# Antibody variants against a SUI1 domain-containing protein

The target is a SUI1 domain-containing protein: MKSLEDQLKNLFPDHEPKEVPETEEESTIWMQDDPLICKYEKRKGKPITIIEGYTGADSDFKILAKEIKQLLSVGGSFKNEQIIIQGDYRDKIMQFLKDKGFKVKRVGG

The starting antibody Fv, numbered sequentially along each chain (H: heavy, L: light, target residues unprefixed): VH: QVQLVQSGAEVKKPGASVKVSCKAFGYTFTSYRIHWVRQAPGQGLEWVGWIIPETGRTKYAQKFQGRVTMTRDTSISTAYMELSRLRSDDTAVYYCARLVFKVDNERFDVWGQGTMVTVSS VL: DIQMTQSPSSVSASVGDRVTIACRASQDIDNAVNWYQQRPGKAPQLLIYAASKLQSGVPSRFSGSGSGTDFTLTINSLQPEDFATYYCQQTYTISQTFGGGTKLEIK

Predicted structure:
């Protein structure tokens, strides 16, 4: 058993290492046909942006939440199947989601 | 000035594959999505799918899933659509179109001239 | 998939006439409708987007209206160059759907 041939066989195992998350996670986010919903609300006088309506796995939607928070360098949470972002970032968030290939519907003023 | 120029007409036998090209001029190729739409003779428009040139990400109509592959070469600003296992009902003009996707409006503002693909025995 | 039912399938009209073409969606799609003109042997050209917004360079005799499920394209005072086939398109979902087309012919 040669180490080089072992390395080549290890490159083609039945199971991929779980240590390559970033690219695979982004490439595996499931894209629904129906639009995501992007809402604006004021809570106690402060603007928030809410993203909801994802019908895929919560883990995929949480990846989107993480990416949005990193994109904007802002606070936010994932709660009740919604991504909640501090501030009025609808335009930037909608464009980000569209650049990934989603349809996005704006709701609210 | 902005235009999409497609490859020439193709005649194919059933079971073959066809690859249609769509070259972009006059704009930043990677800033706009490319859609493919076909039209059988005397019939309406049918969406085939899209590609995001910057990333290569694709989405296909369910009808074409498993038979269509969309690719691009950003170095020559060209998108491709390959349709395999051709049948006679794949005979159509195949169009590429640029998608404008600004907030709250999406539309095909620029279309290629079309590529006739004829599938006959 | 969202069905787009377009009517009539054809219409004959004279220069100067007013023509209205209808498109109905199988579900509520807000204002996510575009209208295209296609002349024989040519690619489609965008006329109207977001149900009612006129694409740059399109004459003001073209107008669109509607929301939800019912949409119309109206051509006021037909010109010789308006004799073509017209298509509606829903853009609400990733899967795009076109209406069956309306052929506008000279009487």
């Amino acid at each position: 058993m040669k180490s080089l041939e072992d390395q080549l066989k290890n490159l083609f195992p039945d199971h991929e290492p779980k240590e390559v998350p970033e690219t695979e996670e982004e490439s595996t986010i499931w894209m629904q046909d129906d639009p995501l919903i992007c809402k604006y609300e004021k809570r106690k006088g402060k603007p928030i942006t809410i993203i909801e309506g994802y019908t895929g796995a919560d883990s995929d939607f949480k990846i989107l939440a993480k990416e949005i928070k990193q994109l904007l360098s802002v606070g936010g949470s994932f709660k009740n199947e919604q991504i909640i972002i501090q501030g009025d970032y609808r335009d930037k968030i909608m464009q980000f989601l569209k650049d990934k290939g989603f349809k996005v519907k704006r709701v609210g003023g | 000035q902005v235009q999409l120029v497609q490859s020439g007409a193709e005649v194919k036998k059933p079971g073959a594959s066809v690859k249609v090209s769509c070259k972009a001029f006059g704009y930043t190729f990677t800033s706009y999505r490319i859609h493919w739409v076909r039209q059988a003779p005397g019939q309406g428009l049918e969406w085939v799918g899209w590609i995001i040139p910057e990333t290569g990400r694709t989405k296909y109509a369910q009808k074409f899933q498993g038979r269509v592959t969309m690719t691009r070469d950003t170095s020559i600003s060209t998108a491709y659509m390959e349709l395999s296992r051709l049948r006679s009902d794949d005979t159509a003009v195949y169009y590429c179109a640029r998608l404008v996707f600004k907030v709250d409006n999406e539309r095909f503002d620029v279309w290629g001239q079309g590529t006739m693909v004829t599938v006959s025995s | 998939d969202i069905q787009m039912t377009q009517s009539p399938s054809s219409v004959s009209a004279s220069v100067g006439d007013r023509v209205t073409i209808a498109c109905r969606a199988s579900q509520d799609i807000d204002n996510a409708v575009n209208w295209y003109q296609q002349r024989p042997g040519k690619a489609p050209q965008l006329l109207i987007y977001a149900a009612s917004k006129l694409q740059s360079g399109v004459p003001s005799r073209f107008s669109g209206s509607g929301s939800g499920t019912d949409f119309t394209l109206t051509i006021n005072s037909l010109q010789p160059e308006d004799f073509a086939t017209y298509y509606c398109q829903q853009t609400y979902t990733i899967s795009q759907t076109f209406g069956g087309g309306t052929k506008l012919e000279i009487k």

All structures and binding outcomes here are predicted by computation rather than measured.

## H:lysine 102 to threonine

What does a shorter, uncharged side chain do in CDR-H3?

Result: Predicted affinity rises sharply. Either residue hydrogen-bonds to Lys98 through its backbone, but H:Val103 now also rests against Asp91 and Gln95, and the H:Asn105 backbone bonds to Lys98. Removing a positive charge near Lys98 may let the loop settle against the target's helix. This design becomes the baseline.

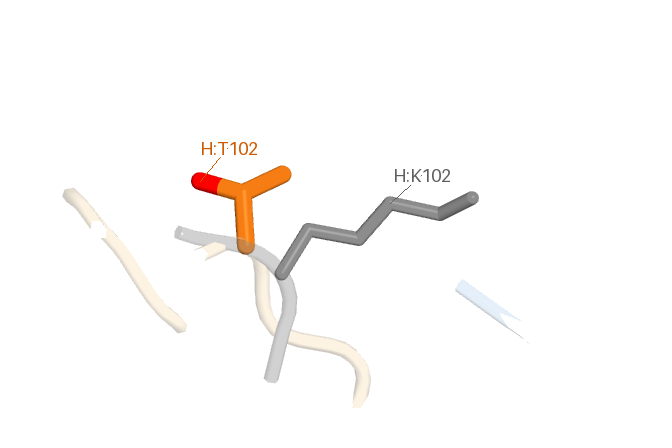
H:lysine 102 to threonine, with the old side chain gray and the new orange; target residues, blue in other close-ups, are too distant to appear. Each close-up shows one of several predicted models, with close polar atoms joined by dashes; only those that persist from model to model count as bonds in the text.

## H:serine 31 to arginine, L:tyrosine 92 to phenylalanine

What if CDR-H1 gains a charge while CDR-L3 loses a hydroxyl?

Result: The design is far less likely to bind, by the model. In the baseline, H:Ser31 has no stable contact and L:Tyr92 lies against Pro35. The variant cannot be placed reliably, so contacts offer no explanation.

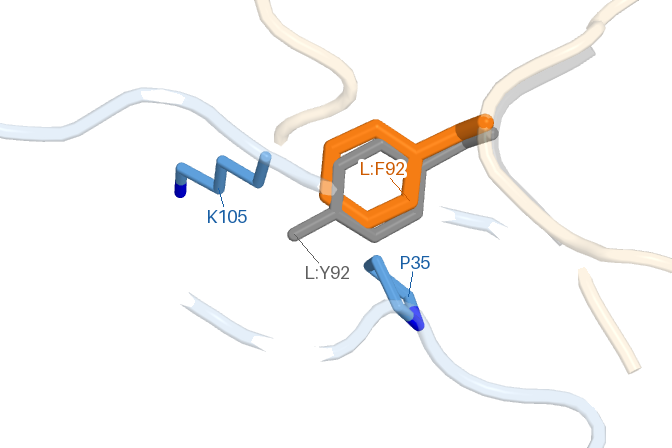
L:tyrosine 92 to phenylalanine, overlaid on the baseline pose beside Pro35 and Lys105.

## H:isoleucine 52 to tyrosine, L:isoleucine 94 to threonine

How do hydroxyl-bearing residues fare in CDR-H2 and CDR-L3?

Result: The predicted effect is strongly negative. H:Ile52 had packed against Lys100, and L:Ile94 against Met31, Asp33 and Lys103. Tyrosine might crowd its site, or threonine underfill its own, but the new arrangement is too uncertain to tell.

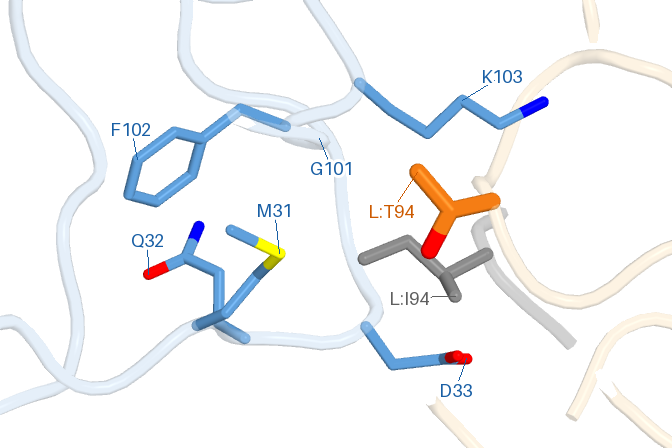
L:isoleucine 94 to threonine, overlaid on the baseline pose near Met31, Asp33 and Lys103.

## H:arginine 57 to glycine, H:phenylalanine 101 to tyrosine, L:serine 95 to arginine

What follows from changing CDR-H2, CDR-H3 and CDR-L3 together?

Result: Predicted affinity holds about level, and the baseline stays. H:Gly57 gives up arginine's packing against Met31. H:Tyr101 still touches Lys98 but trades packing against Asp99 for a hydrogen bond, while L:Arg95 replaces serine's side-chain bond to Asp33 with a salt bridge. Gains and losses may cancel.

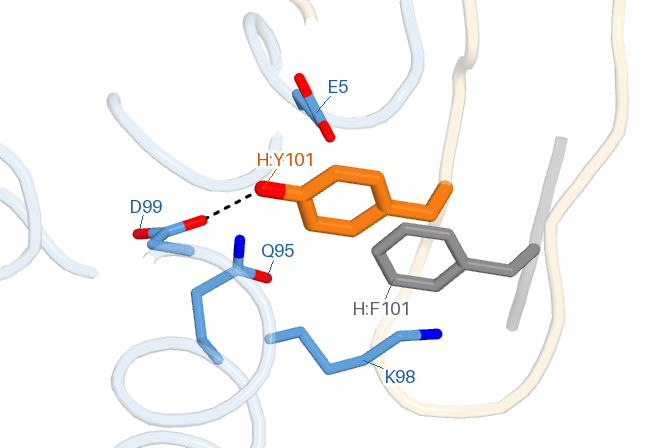
H:phenylalanine 101 to tyrosine, near Gln95, Lys98 and Asp99.

## H:glutamate 54 to aspartate, L:isoleucine 94 to alanine

What happens when both side chains shrink?

Result: The pair is predicted to destabilize the complex. Neither acid at H:54 engages the target steadily. L:Ala94 keeps the backbone-to-backbone bond with Asp33 but stops packing against Met31 and Asp33. H:Trp50 and H:Lys59 also release Met31, though the lysine gains a salt bridge to Asp33. Alanine is probably too small to support this patch.

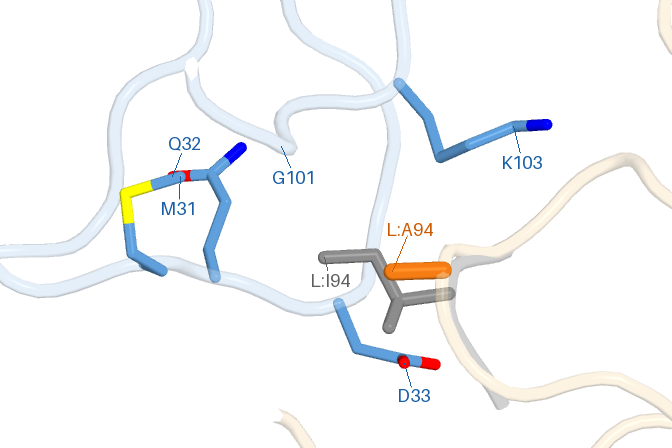
L:isoleucine 94 to alanine, near Met31, Asp33 and Lys103.

## H:serine 31 to glycine, H:glutamate 106 to aspartate

Does side-chain length matter at these CDR-H1 and CDR-H3 sites?

Result: Predicted affinity falls steeply. H:31 remains without lasting contact. H:Asp106 preserves the salt bridges to Lys98 and Lys103 but loses glutamate's packing against Lys103, and H:Val103 leaves Gln95. Reach may matter alongside charge, although glycine could also loosen CDR-H1.

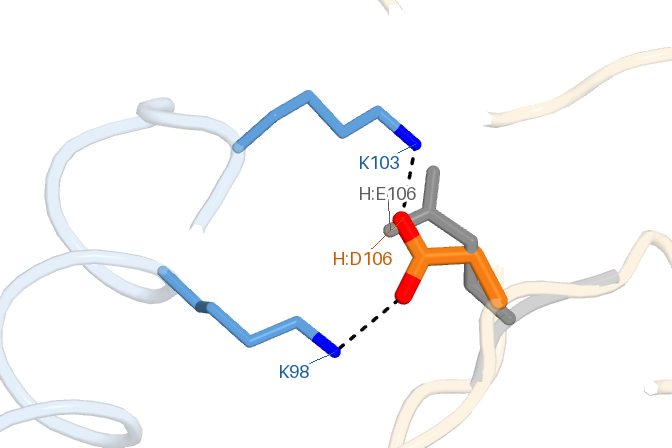
H:glutamate 106 to aspartate, with Lys98 and Lys103.

## H:threonine 28 to leucine, L:isoleucine 94 to asparagine

What if CDR-H1 becomes more hydrophobic and CDR-L3 more polar?

Result: The predicted effect is positive, and both changes enter the baseline. H:28 makes no stable contact either way. In a shifted pose, L:Asn94 gives up packing against Met31 but hydrogen-bonds to the backbones of Gln32 and Gly101. An amide plausibly suits these target loops, though its contribution is not isolated.

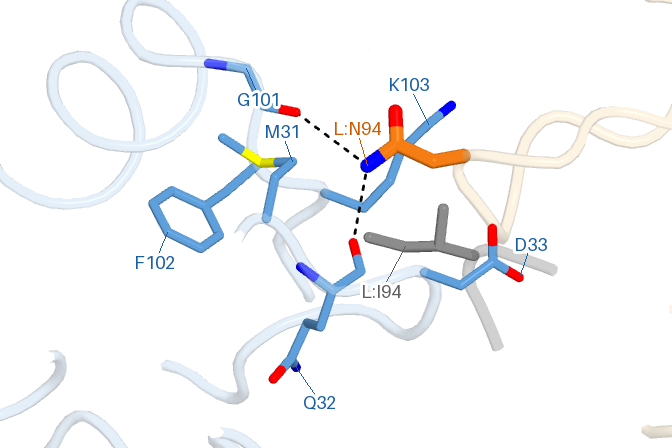
L:isoleucine 94 to asparagine, near Gln32, Asp33, Gly101 and Lys103.

## L:tyrosine 49 to phenylalanine

Does this framework hydroxyl matter?

Result: The predicted effect is neutral, so tyrosine stays. It only grazes Asp14, and phenylalanine has no steady partner, suggesting a peripheral site.

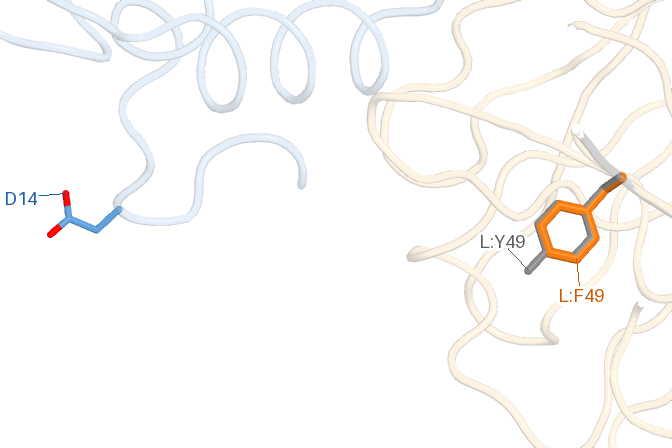
L:tyrosine 49 to phenylalanine, near Asp14.

## H:asparagine 105 to aspartate, L:asparagine 94 to isoleucine, L:glutamine 96 to glutamate

What comes of adding acids to both CDR3 loops while restoring isoleucine?

Result: These changes are predicted to stabilize the complex, and all join the baseline. L:Glu96 forms a salt bridge with Lys103, which glutamine only brushed. L:Ile94 regains Met31, and H:Asp105 keeps the backbone bond to Lys98. As the pose shifts, L:Tyr92 hydrogen-bonds to Lys105, while H:Glu106 loses its Lys98 bridge and Lys103 packing. Negative charge likely suits this lysine-rich surface, but no single change can take the credit.

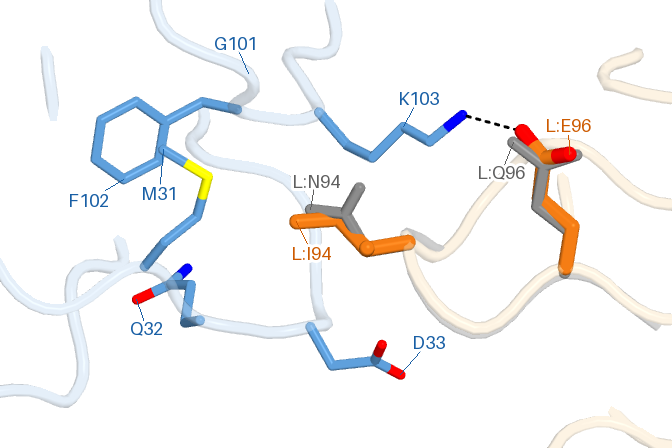
L:asparagine 94 to isoleucine and L:glutamine 96 to glutamate, near Met31, Asp33 and Lys103.

## H:threonine 55 to alanine

What does trimming this CDR-H2 residue do?

Result: Modelled affinity is essentially unchanged, and threonine is retained. Neither residue holds the target steadily. H:Arg57 loses a hydrogen bond to the Ile29 backbone, apparently at little cost.

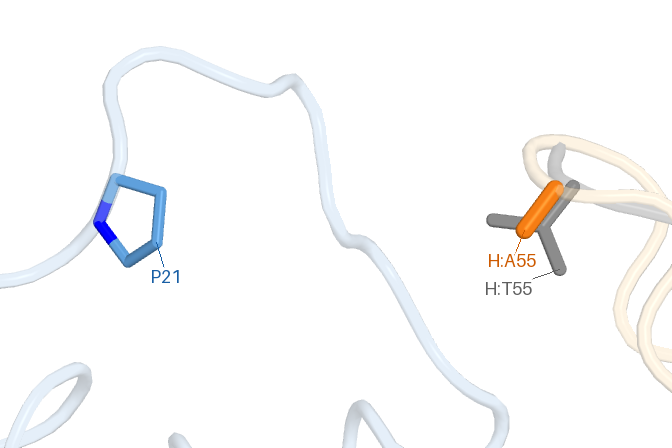
H:threonine 55 to alanine, near Pro21.

## H:glutamate 54 to proline, H:aspartate 104 to arginine, L:serine 95 to alanine

How do a proline, a CDR-H3 charge reversal and a removed hydroxyl combine?

Result: By the model, binding becomes much less likely. H:54 still has no steady partner, but H:Arg104 puts a positive charge beside Arg106, where aspartate made a salt bridge. L:Ala95 loses serine's hydrogen bonds to Asp33. The pose moves, parting H:Trp50 from Met31. Repulsion and lost bonds could both contribute.

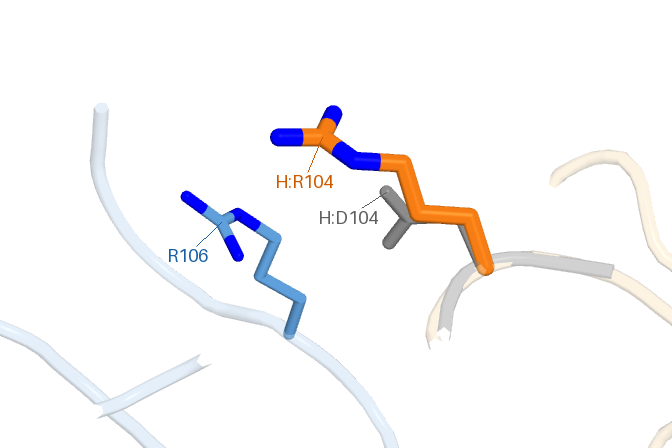
H:aspartate 104 to arginine beside Arg106, with the baseline overlaid on the new pose.

## H:arginine 33 to tryptophan

What does a large aromatic ring do here in CDR-H1?

Result: This change is predicted to destabilize the complex severely. Arginine had donated a hydrogen bond to the Lys98 backbone, and tryptophan yields no dependable placement. A rigid, neutral ring probably cannot reproduce arginine's flexible, polar reach.

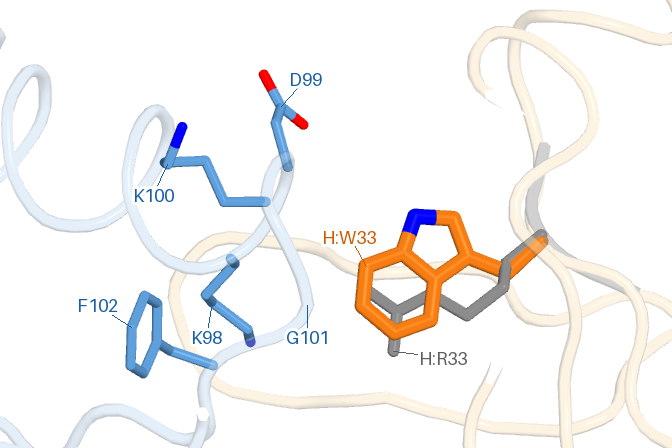
H:arginine 33 to tryptophan, overlaid on the baseline pose near Lys98, Asp99 and Gly101.

## H:arginine 33 to phenylalanine, L:threonine 91 to aspartate

What about a smaller ring, paired with another CDR-L3 acid?

Result: Predicted affinity falls far below the baseline. H:Arg33 had bonded to Lys98, and the L:Thr91 backbone to Lys103, but the variant's contacts are unresolved. Losing arginine is a plausible cause, given the tryptophan design, though aspartate may contribute.

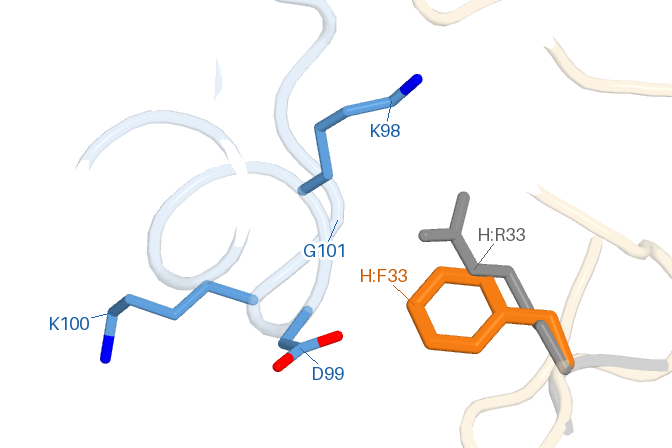
H:arginine 33 to phenylalanine, overlaid on the baseline pose near Lys98 and Asp99.

## H:lysine 59 to threonine

Does this CDR-H2 position need a long, charged side chain?

Result: The model finds binding about equally likely, and lysine remains. Threonine merely skims Met31, whose backbone lysine had hydrogen-bonded, and the bond from L:Tyr92 to Lys105 disappears. These interactions seem dispensable here.

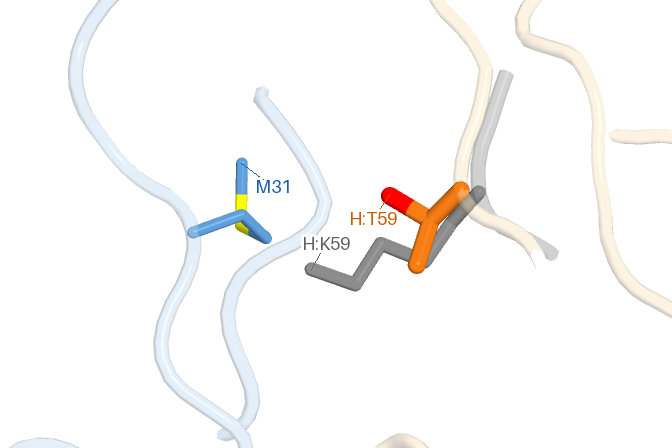
H:lysine 59 to threonine, beside Met31.

## H:isoleucine 52 to alanine, H:arginine 57 to tyrosine, L:isoleucine 94 to leucine

What happens when CDR-H2 and CDR-L3 side chains are reshaped together?

Result: The predicted effect is large and negative. H:Ala52 loses faint contacts with Asp99, Lys100 and Gly101. H:Tyr57 only brushes Ser27, whereas arginine held Ile29 and Met31, and L:Leu94 also loses Met31. Uncovering that methionine from both chains may explain the drop.

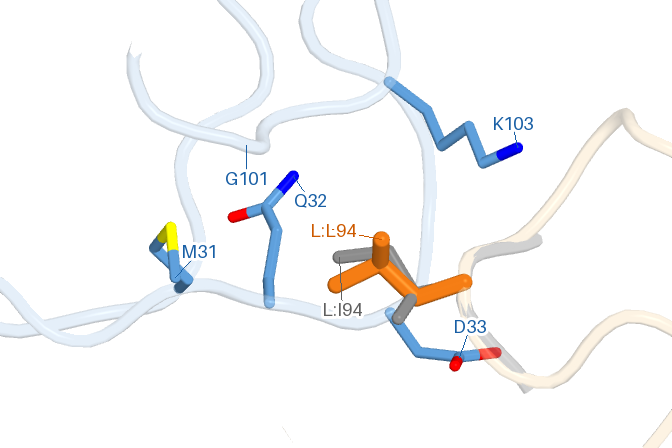
L:isoleucine 94 to leucine, near Met31, Asp33 and Lys103.

## Which design ranks highest?

The best design carries H:threonine 28 to leucine, H:lysine 102 to threonine, H:asparagine 105 to aspartate and L:glutamine 96 to glutamate. Its interface is modelled with confidence, and it is predicted to be far more likely to bind than the start.

Its sequence is: VH: QVQLVQSGAEVKKPGASVKVSCKAFGYLFTSYRIHWVRQAPGQGLEWVGWIIPETGRTKYAQKFQGRVTMTRDTSISTAYMELSRLRSDDTAVYYCARLVFTVDDERFDVWGQGTMVTVSS VL: DIQMTQSPSSVSASVGDRVTIACRASQDIDNAVNWYQQRPGKAPQLLIYAASKLQSGVPSRFSGSGSGTDFTLTINSLQPEDFATYYCQQTYTISETFGGGTKLEIK

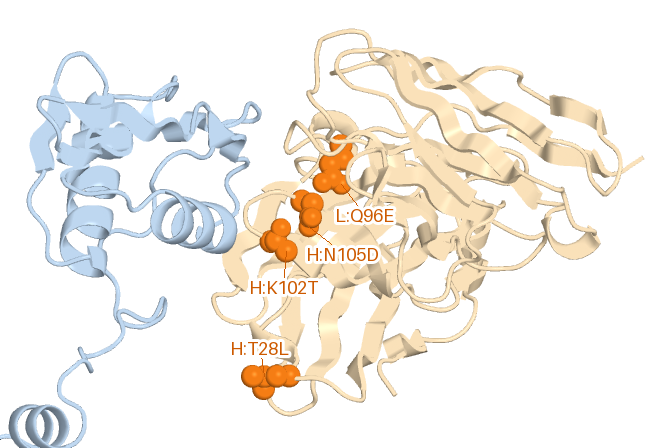
The final complex, with the target pale blue, the binder pale orange and side chains that differ from the start as orange spheres.

## What does this target want from a binder?

The predictions favor acids facing the target's basic residues: H:Glu106 and L:Glu96 at Lys103, H:Asp104 at Arg106, and L:Asp30 at Lys105. Around the Lys98 helix, they favor arginine at H:33 and threonine over lysine at H:102, both supported by single changes, with H:Phe101 and H:Val103 supplying hydrophobic packing.

Along the loop from Met31 to Asp33, they favor keeping Met31 covered, as H:Trp50, H:Arg57 and L:Ile94 do, and giving Asp33 a polar partner at L:95. Asparagine appears to be an alternative at L:94, trading packing for hydrogen bonds.

They argue against aromatic rings at H:33. Less certainly, because these came with other changes, they disfavor arginine at H:104, aspartate at H:106, alanine at L:95, and alanine, threonine or leucine at L:94.